# Side-chain replacements in a minibinder against a Bacillota histidine kinase

The target was a histidine kinase from Bacillota, possibly a single domain of it, and the binder was a 94-residue miniprotein.

Target sequence: MKVSINIISSELEEEVIFNVHNVQEKVTEAIELLTSSNEVIKHLLGRKEEKYYKVNVDEIFYIESIDRKVFIYTKTQTYEISEKLYVLEEQLASMDFIRISKSLLLNINKIHSFYPKLSGNLEALLTNNEKVIISRRYVANLKNKLGMRDSK

Starting binder: RKIYTQEYALEDGRSLVLKDYVEKDEDGDYWLYGELFLKENGKETYIEKRSVEVDVEDILKEQDAADQAAIFAERFFGAYAPENGLELVPGSIN

In silico complex, binder last:
């Protein structure tokens, strides 16, 4: 595929043109990247004791929905966030967060090790020595995200 | 309605008891509700209730629902105990 770049005057509107025989997945992904209003999210706004805090996404271990409220957990703190879990799942997908149960998103960069349970669930030991359970229906998604392929 | 019960021993000789059940809400979503009790000298005192949304596929079979209840209990006790200055006995999860 040929690629060319033209630097134009700041007074002109920027544009990108795809000249393709068909719209492949890589072209669709490029369009979403270029037209997305979402930047890579580096921080989230968390609330604790009526105060708001800028929470670095890299410091988040997991995000949990309890009582229809959503909480983010760092090594030392817990904050409430107003976003719904499914919105955060979409926003944080590029930051290596993955759904591990109906109510829980895990930062896979915080996983130290795994321990398979007899139920088919997977126990993850996090780098802060906390343990979380990956429900067995989400284990395949986790393995795919980590580049681990299961023969079944 | 099936009720799942977990009990976690505390270092002070009391225990936490969680009684769970599944309900469907008005929107058709399934929830696991847990009622937390403090048990002392055989008496249970209600503390609070929490809920988490669950996938219907994870509650259709009795073993799967029991597994969800156990997961919920681990997280509920793990949050509640330190927030209230309580220490769980290591390995008391059943």
């Amino acid at each position: 595929m040929k690629v060319s770049i033209n630097i134009i005057s700041s007074e002109l509107e920027e544009e990108v043109i795809f000249n393709v025989h068909n719209v492949q997945e890589k072209v669709t992904e490029a369009i979403e990247l270029l037209t997305s209003s979402n930047e890579v999210i580096k921080h989230l706004l968390g609330r604790k004791e009526e105060k708001y805090y800028k929470v670095n996404v890299d410091e988040i271990f997991y995000i949990e929905s309890i009582d229809r409220k959503v909480f983010i957990y760092t090594k030392t703190q817990t904050y409430e966030i107003s976003e719904k879990l499914y919105v955060l799942e979409e926003q944080l997908a590029s930051m290596d967060f993955i759904r591990i149960s109906k109510s829980l998103l895990l930062n896979i960069n915080k996983i130290h090790s795994f321990y398979p349970k007899l139920s088919g669930n997977l126990e993850a030991l996090l780098t802060n020595n906390e343990k979380v359970i990956i429900s067995r229906r989400y284990v395949a998604n986790l393995k795919n995200k980590l580049g681990m392929r299961d023969s079944k | 309605r099936k009720i799942y019960t977990q009990e976690y021993a505390l270092e002070d000789g009391r225990s936490l008891v969680l009684k769970d059940y599944v309900e469907k809400d008005e929107d058709g979503d399934y929830w696991l509700y847990g009622e937390l009790f403090l048990k002392e000298n055989g008496k249970e005192t209600y503390i609070e209730k929490r809920s988490v949304e669950v996938d219907v596929e994870d509650i259709l079979k009795e073993q799967d629902a029991a597994d969800q209840a156990a997961i919920f209990a681990e997280r509920f006790f793990g949050a509640y105990a330190p927030e209230n200055g309580l220490e769980l006995v290591p390995g008391s999860i059943n």

The target site included a strand and loop spanning Y62 to R68, loops around T76, K102 and S119, and a strand from E130 to I133 leading toward the helical residues R136 to Y138. All structures and outcomes here were computed, and none was checked by experiment. Each variant was built on the running best and compared with it.

## E57D

Shortening binder E57 to aspartate left predicted affinity about the same. This first-helix residue traded its salt bridge with target R137 for a backbone hydrogen bond to target R136. Binder D58 and D64 gained contacts with target S135 and S119, respectively, which may have compensated. The replacement was not kept.

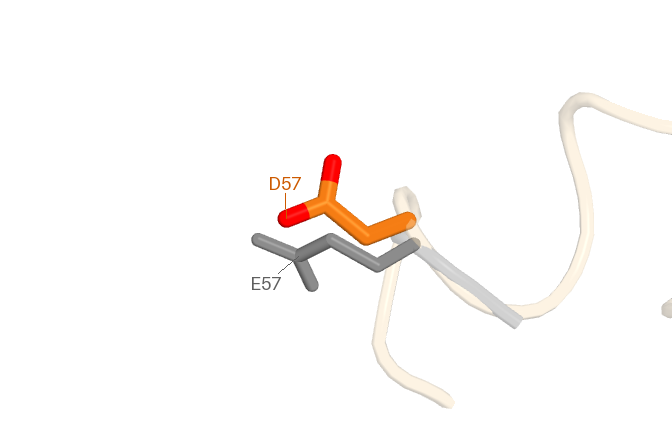
E57D with the old binder laid onto the new pose, the old side chain gray and the new orange; target residues, blue in close-ups, are too distant to appear. The close-ups each come from a single predicted structure, whose polar contacts are dashed; the text follows the consensus of the predictions, so the two can differ.

## D55K and R75K

With D55K and R75K together, the binder was less likely to bind, by the model. Its loop residue D55 had paired with target R137 and hydrogen-bonded to target Y138, while its R75 had paired with target E64. The variant could not be placed reliably. A lysine facing target K102 and R137 plausibly caused repulsion, but neither replacement was tested alone.

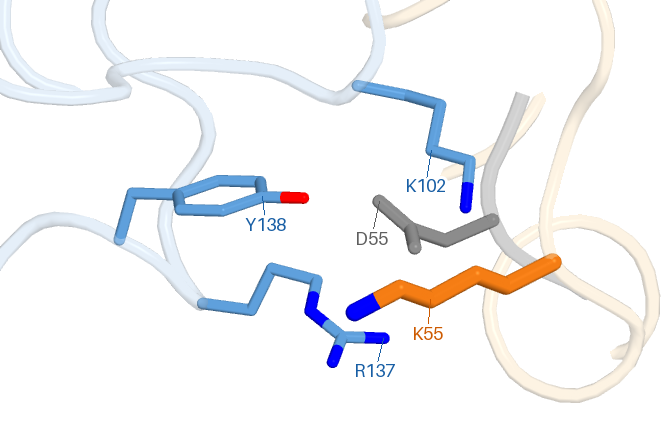
D55K laid onto the earlier pose, with target K102, R137 and Y138.

## E57Q

Replacing binder E57 with glutamine made no appreciable difference to predicted binding. The neutral amide lay against target R137 and hydrogen-bonded to it in place of the salt bridge, suggesting that the charge was dispensable. The starting design remained the running best.

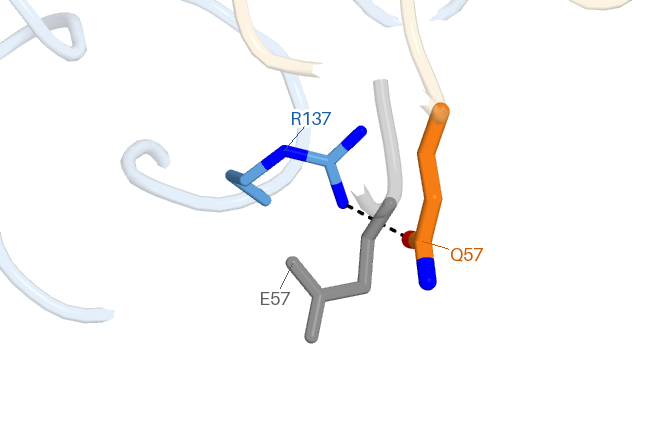
E57Q beside target R137.

## Y33F and R50E

The modelled interface deteriorated with Y33F and R50E. Binder Y33, in the third strand, had made no consistent target contact, whereas R50, in the fourth, had rested on target I66. No dependable pose emerged. Glutamate may have been repelled by target D67, though an effect of the lost tyrosine hydroxyl could not be excluded.

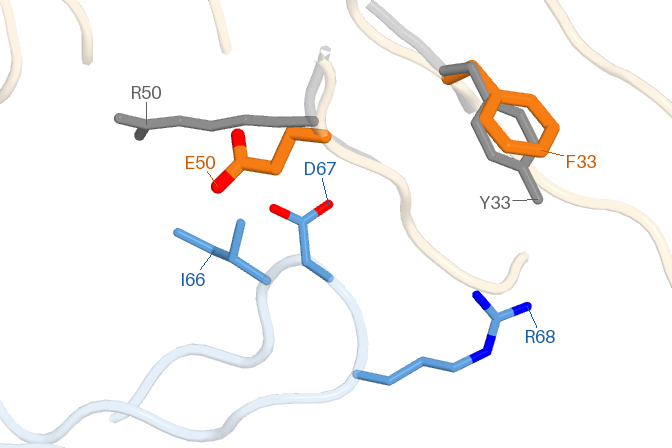
R50E and Y33F laid onto the earlier pose, with target I66, D67 and R68.

## D58G

D58G was predicted to impair binding. Binder D58 had no persistent target partner in the starting design, and the variant's placement was uncertain, so contacts did not explain the result. Glycine's flexibility may have destabilized the first helix.

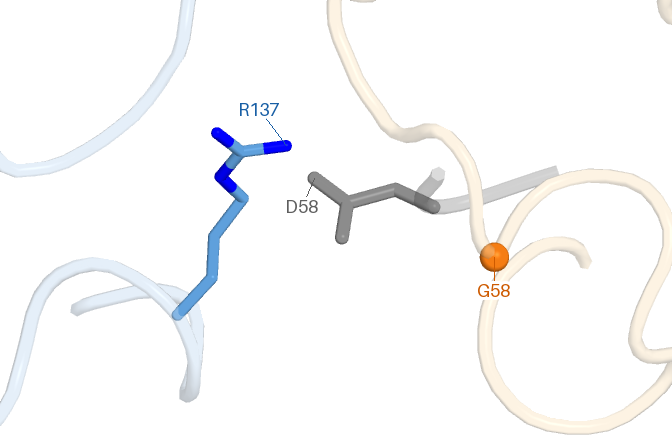
D58G laid onto the earlier pose, near target R137.

## R50L

Predicted affinity decreased with R50L. Binder R50 had leaned against target I66, ordinarily a reasonable partner for leucine, yet the variant had no well-defined bound position. Arginine's reach or its positive charge near target D67 may have mattered, which would also fit the variant containing R50E.

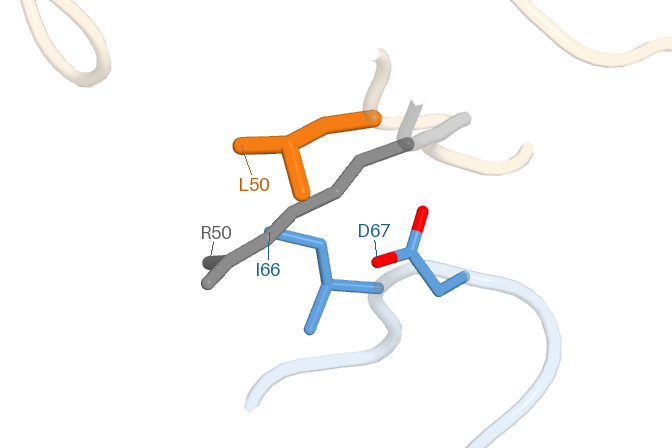
R50L with target I66 and D67.

## E74S

The modelled interaction got stronger with E74S, and this variant became the running best. Neither side chain at this second-helix position touched the target consistently, so the benefit appeared indirect. Elsewhere, binder E57 gained packing and a backbone hydrogen bond with target R136, and binder D58 settled against target S135. Removing the glutamate may have let the binder sit differently.

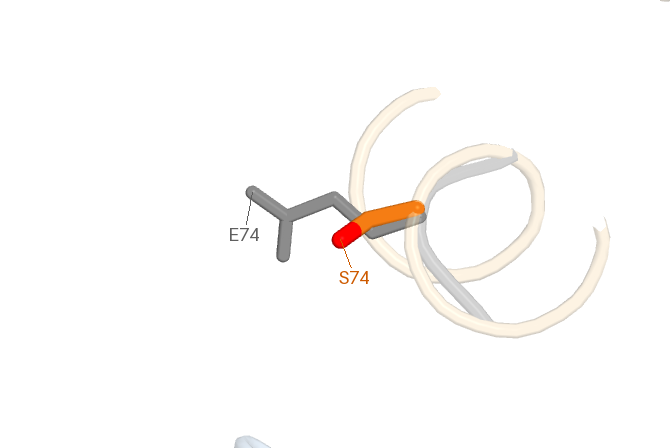
E74S with the old binder laid onto the new pose and no target residue near enough to draw.

## D55A

Predicted affinity decreased sharply with D55A. Binder D55 had hydrogen-bonded to target S135 and the K102 backbone and formed a salt bridge with target R137. Alanine only grazed K102 and R137. Binder E57 also lost its contacts with target R136, and binder D58 its hydrogen bond to target N121. The carboxylate probably anchored this whole stretch against the basic patch.

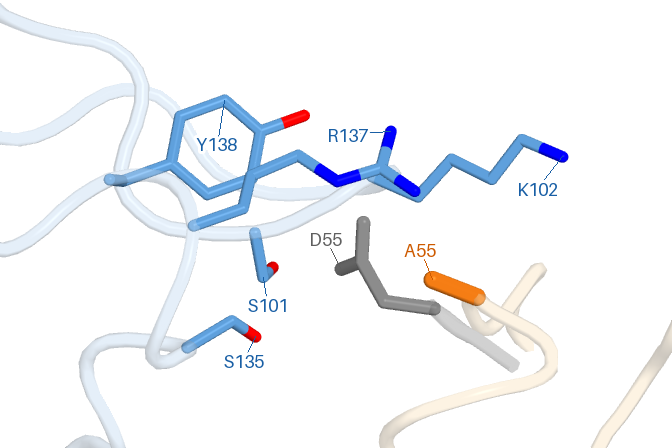
D55A among target S101, K102, S135, R137 and Y138.

## D29N

D29N left the modelled interface about as good as before and was not carried forward. Both aspartate and asparagine at this third-strand binder position merely brushed target K102, probably too lightly for charge to matter.

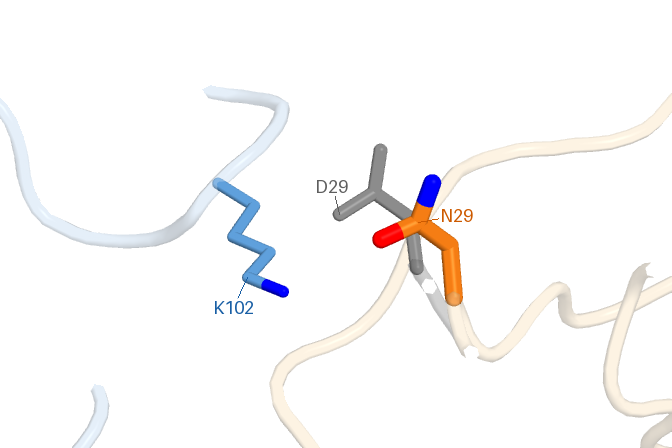
D29N near target K102.

## P82R

P82R was predicted to improve binding and joined E74S in the running best. Binder P82 had lacked a stable target contact, while arginine reached from the second helix to lie against target T76. The longer side chain likely extended the interface, and removing a helical proline may also have helped.

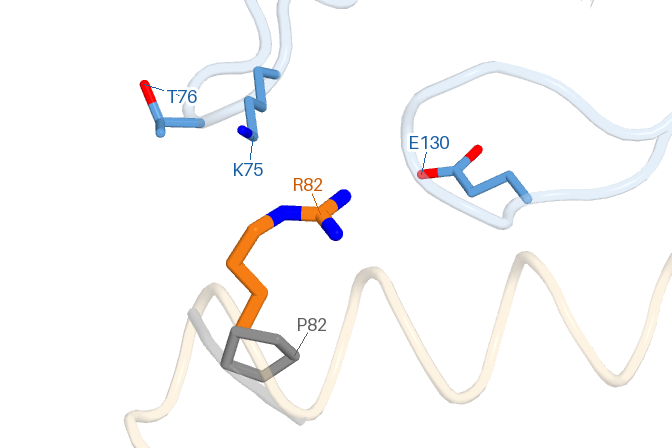
P82R with target K75, T76 and E130, the old binder laid onto the new pose.

## D64H

With D64H, the modelled interaction got much weaker. Binder D64, in the second helix, had formed a hydrogen bond with target S119 and a salt bridge with target R136. Histidine, bulkier and mostly neutral, only rested on S119. Binder E57 lost its packing against R136 and binder D58 its bond to target N121, suggesting that the small acid supported neighboring contacts too.

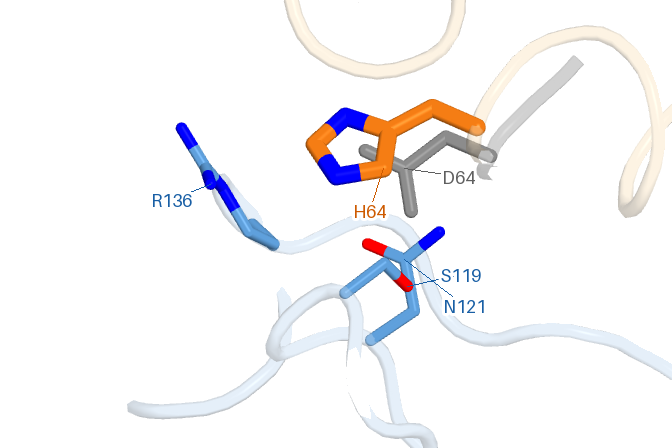
D64H with target S119, N121 and R136.

## V52Y and Q68Y

The pair V52Y and Q68Y made the design far less likely to bind, by the model. Binder Y52 retained valine's contact with target I66 and added target E64, while binder Y68 stayed on target I133. Binder D55 and D67 gained packing, but the salt bridge from binder D25 to target R68 disappeared, as did binder E57's packing on target R136. One or both rings may have been too bulky for the original fit.

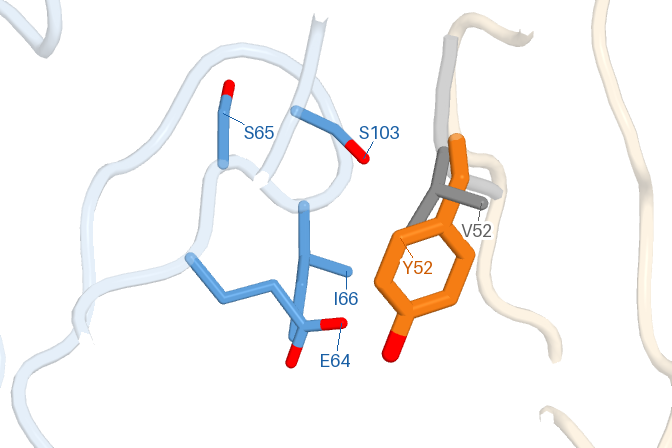
V52Y with target E64, S65, I66 and S103.

## I71V and F76R

Predicted affinity increased with I71V and F76R, and both second-helix replacements entered the running best. Valine kept isoleucine's contacts with target K131 and I133 but lost V132. Where binder F76 had no regular partner, arginine formed a salt bridge with target E64 and a hydrogen bond with target Y73.

Binder R50 also paired with target D67, and binder D58 exchanged packing on target S135 for a salt bridge with target R136. Better charge pairing was a plausible cause, although the two replacements' contributions were not separated.

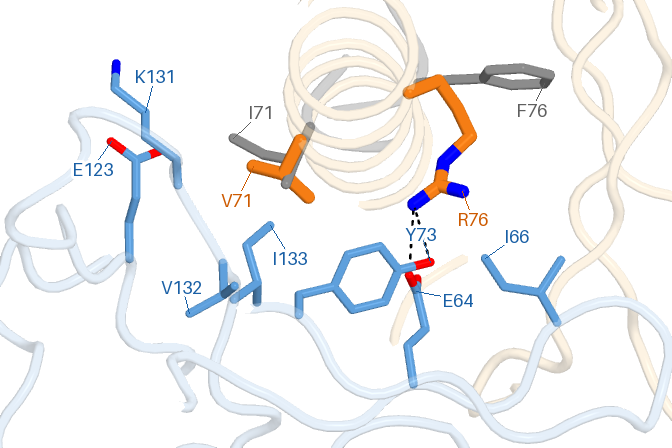
I71V and F76R with target E64, I66, Y73, E123, K131, V132 and I133.

## R82K

Predicted binding held roughly level with R82K, so arginine stayed. By now, binder R82 both touched target T76 and formed a salt bridge with target E130. Lysine kept the former contact and swapped the latter for a hydrogen bond to the target K75 backbone. Either long, basic side chain seemed to suit this spot.

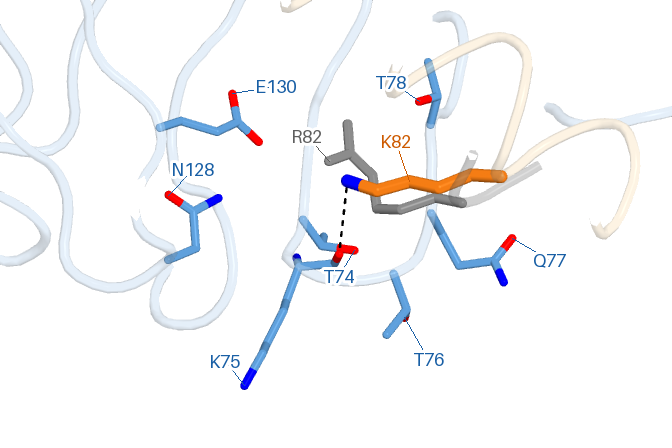
R82K with target T74, K75, T76, Q77, T78, N128 and E130.

## V71A

The modelled interface improved with V71A, which was kept. Although smaller, alanine touched target V132 as well as valine's partners, K131 and I133. Binder S74 and R75 gained hydrogen bonds to the target K131 backbone, and binder Q68 met target I133. Less bulk probably let the helix approach this strand more closely, outweighing the loss of binder R76's salt bridge with target E64 and binder E57's backbone bond to target R136.

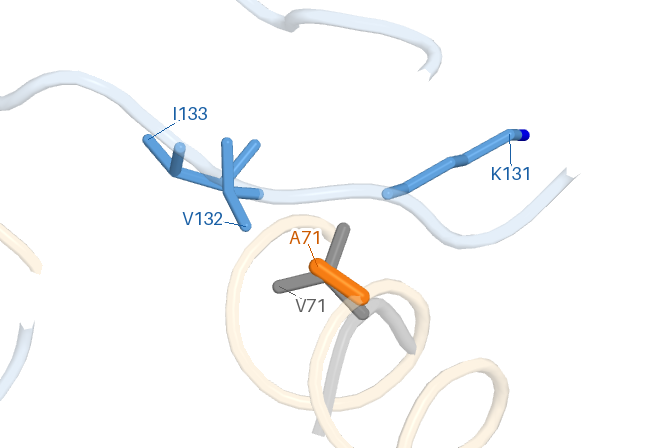
V71A against target K131, V132 and I133.

## The combination of I71A, E74S, F76R and P82R

The best design overall carried I71A, E74S, F76R and P82R. By the model, it was far more likely to bind than the starting design, and its interface was predicted with confidence.

Final binder: RKIYTQEYALEDGRSLVLKDYVEKDEDGDYWLYGELFLKENGKETYIEKRSVEVDVEDILKEQDAADQAAAFASRRFGAYARENGLELVPGSIN

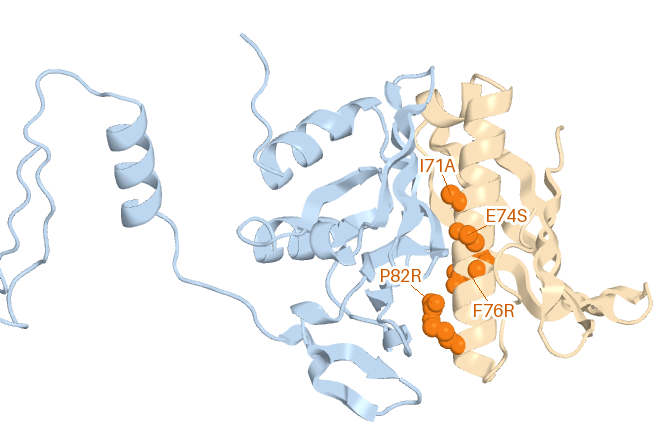
The final complex, with the target pale blue, the binder pale orange and side chains differing from the start as orange spheres.

## What this target wants from a binder

The predictions favored aspartates at binder positions 55, 58 and 64, facing the basic and polar surface around target K102, S119 and S135 to R137. Binder position 57 tolerated glutamate, aspartate or glutamine. On the binder's strands, the favored arrangement had R50 against target I66, S51 bonded backbone to backbone with target D67, E53 paired with target K102, and D25 and W31 holding target R68.

Along the binder's second helix, the predictions preferred a small alanine at 71 against target K131 to I133, serine at 74, and a long basic residue at 82 near target T76. Binder R75 supplied the final salt bridge to target E64, while arginine at 76 was introduced only alongside another replacement.

The predictions argued against removing the acid at binder position 55 or 64, placing glycine at 58, or exchanging R50 for leucine. They also disfavored three pairs: D55K with R75K, Y33F with R50E, and especially the bulky tyrosines at 52 and 68.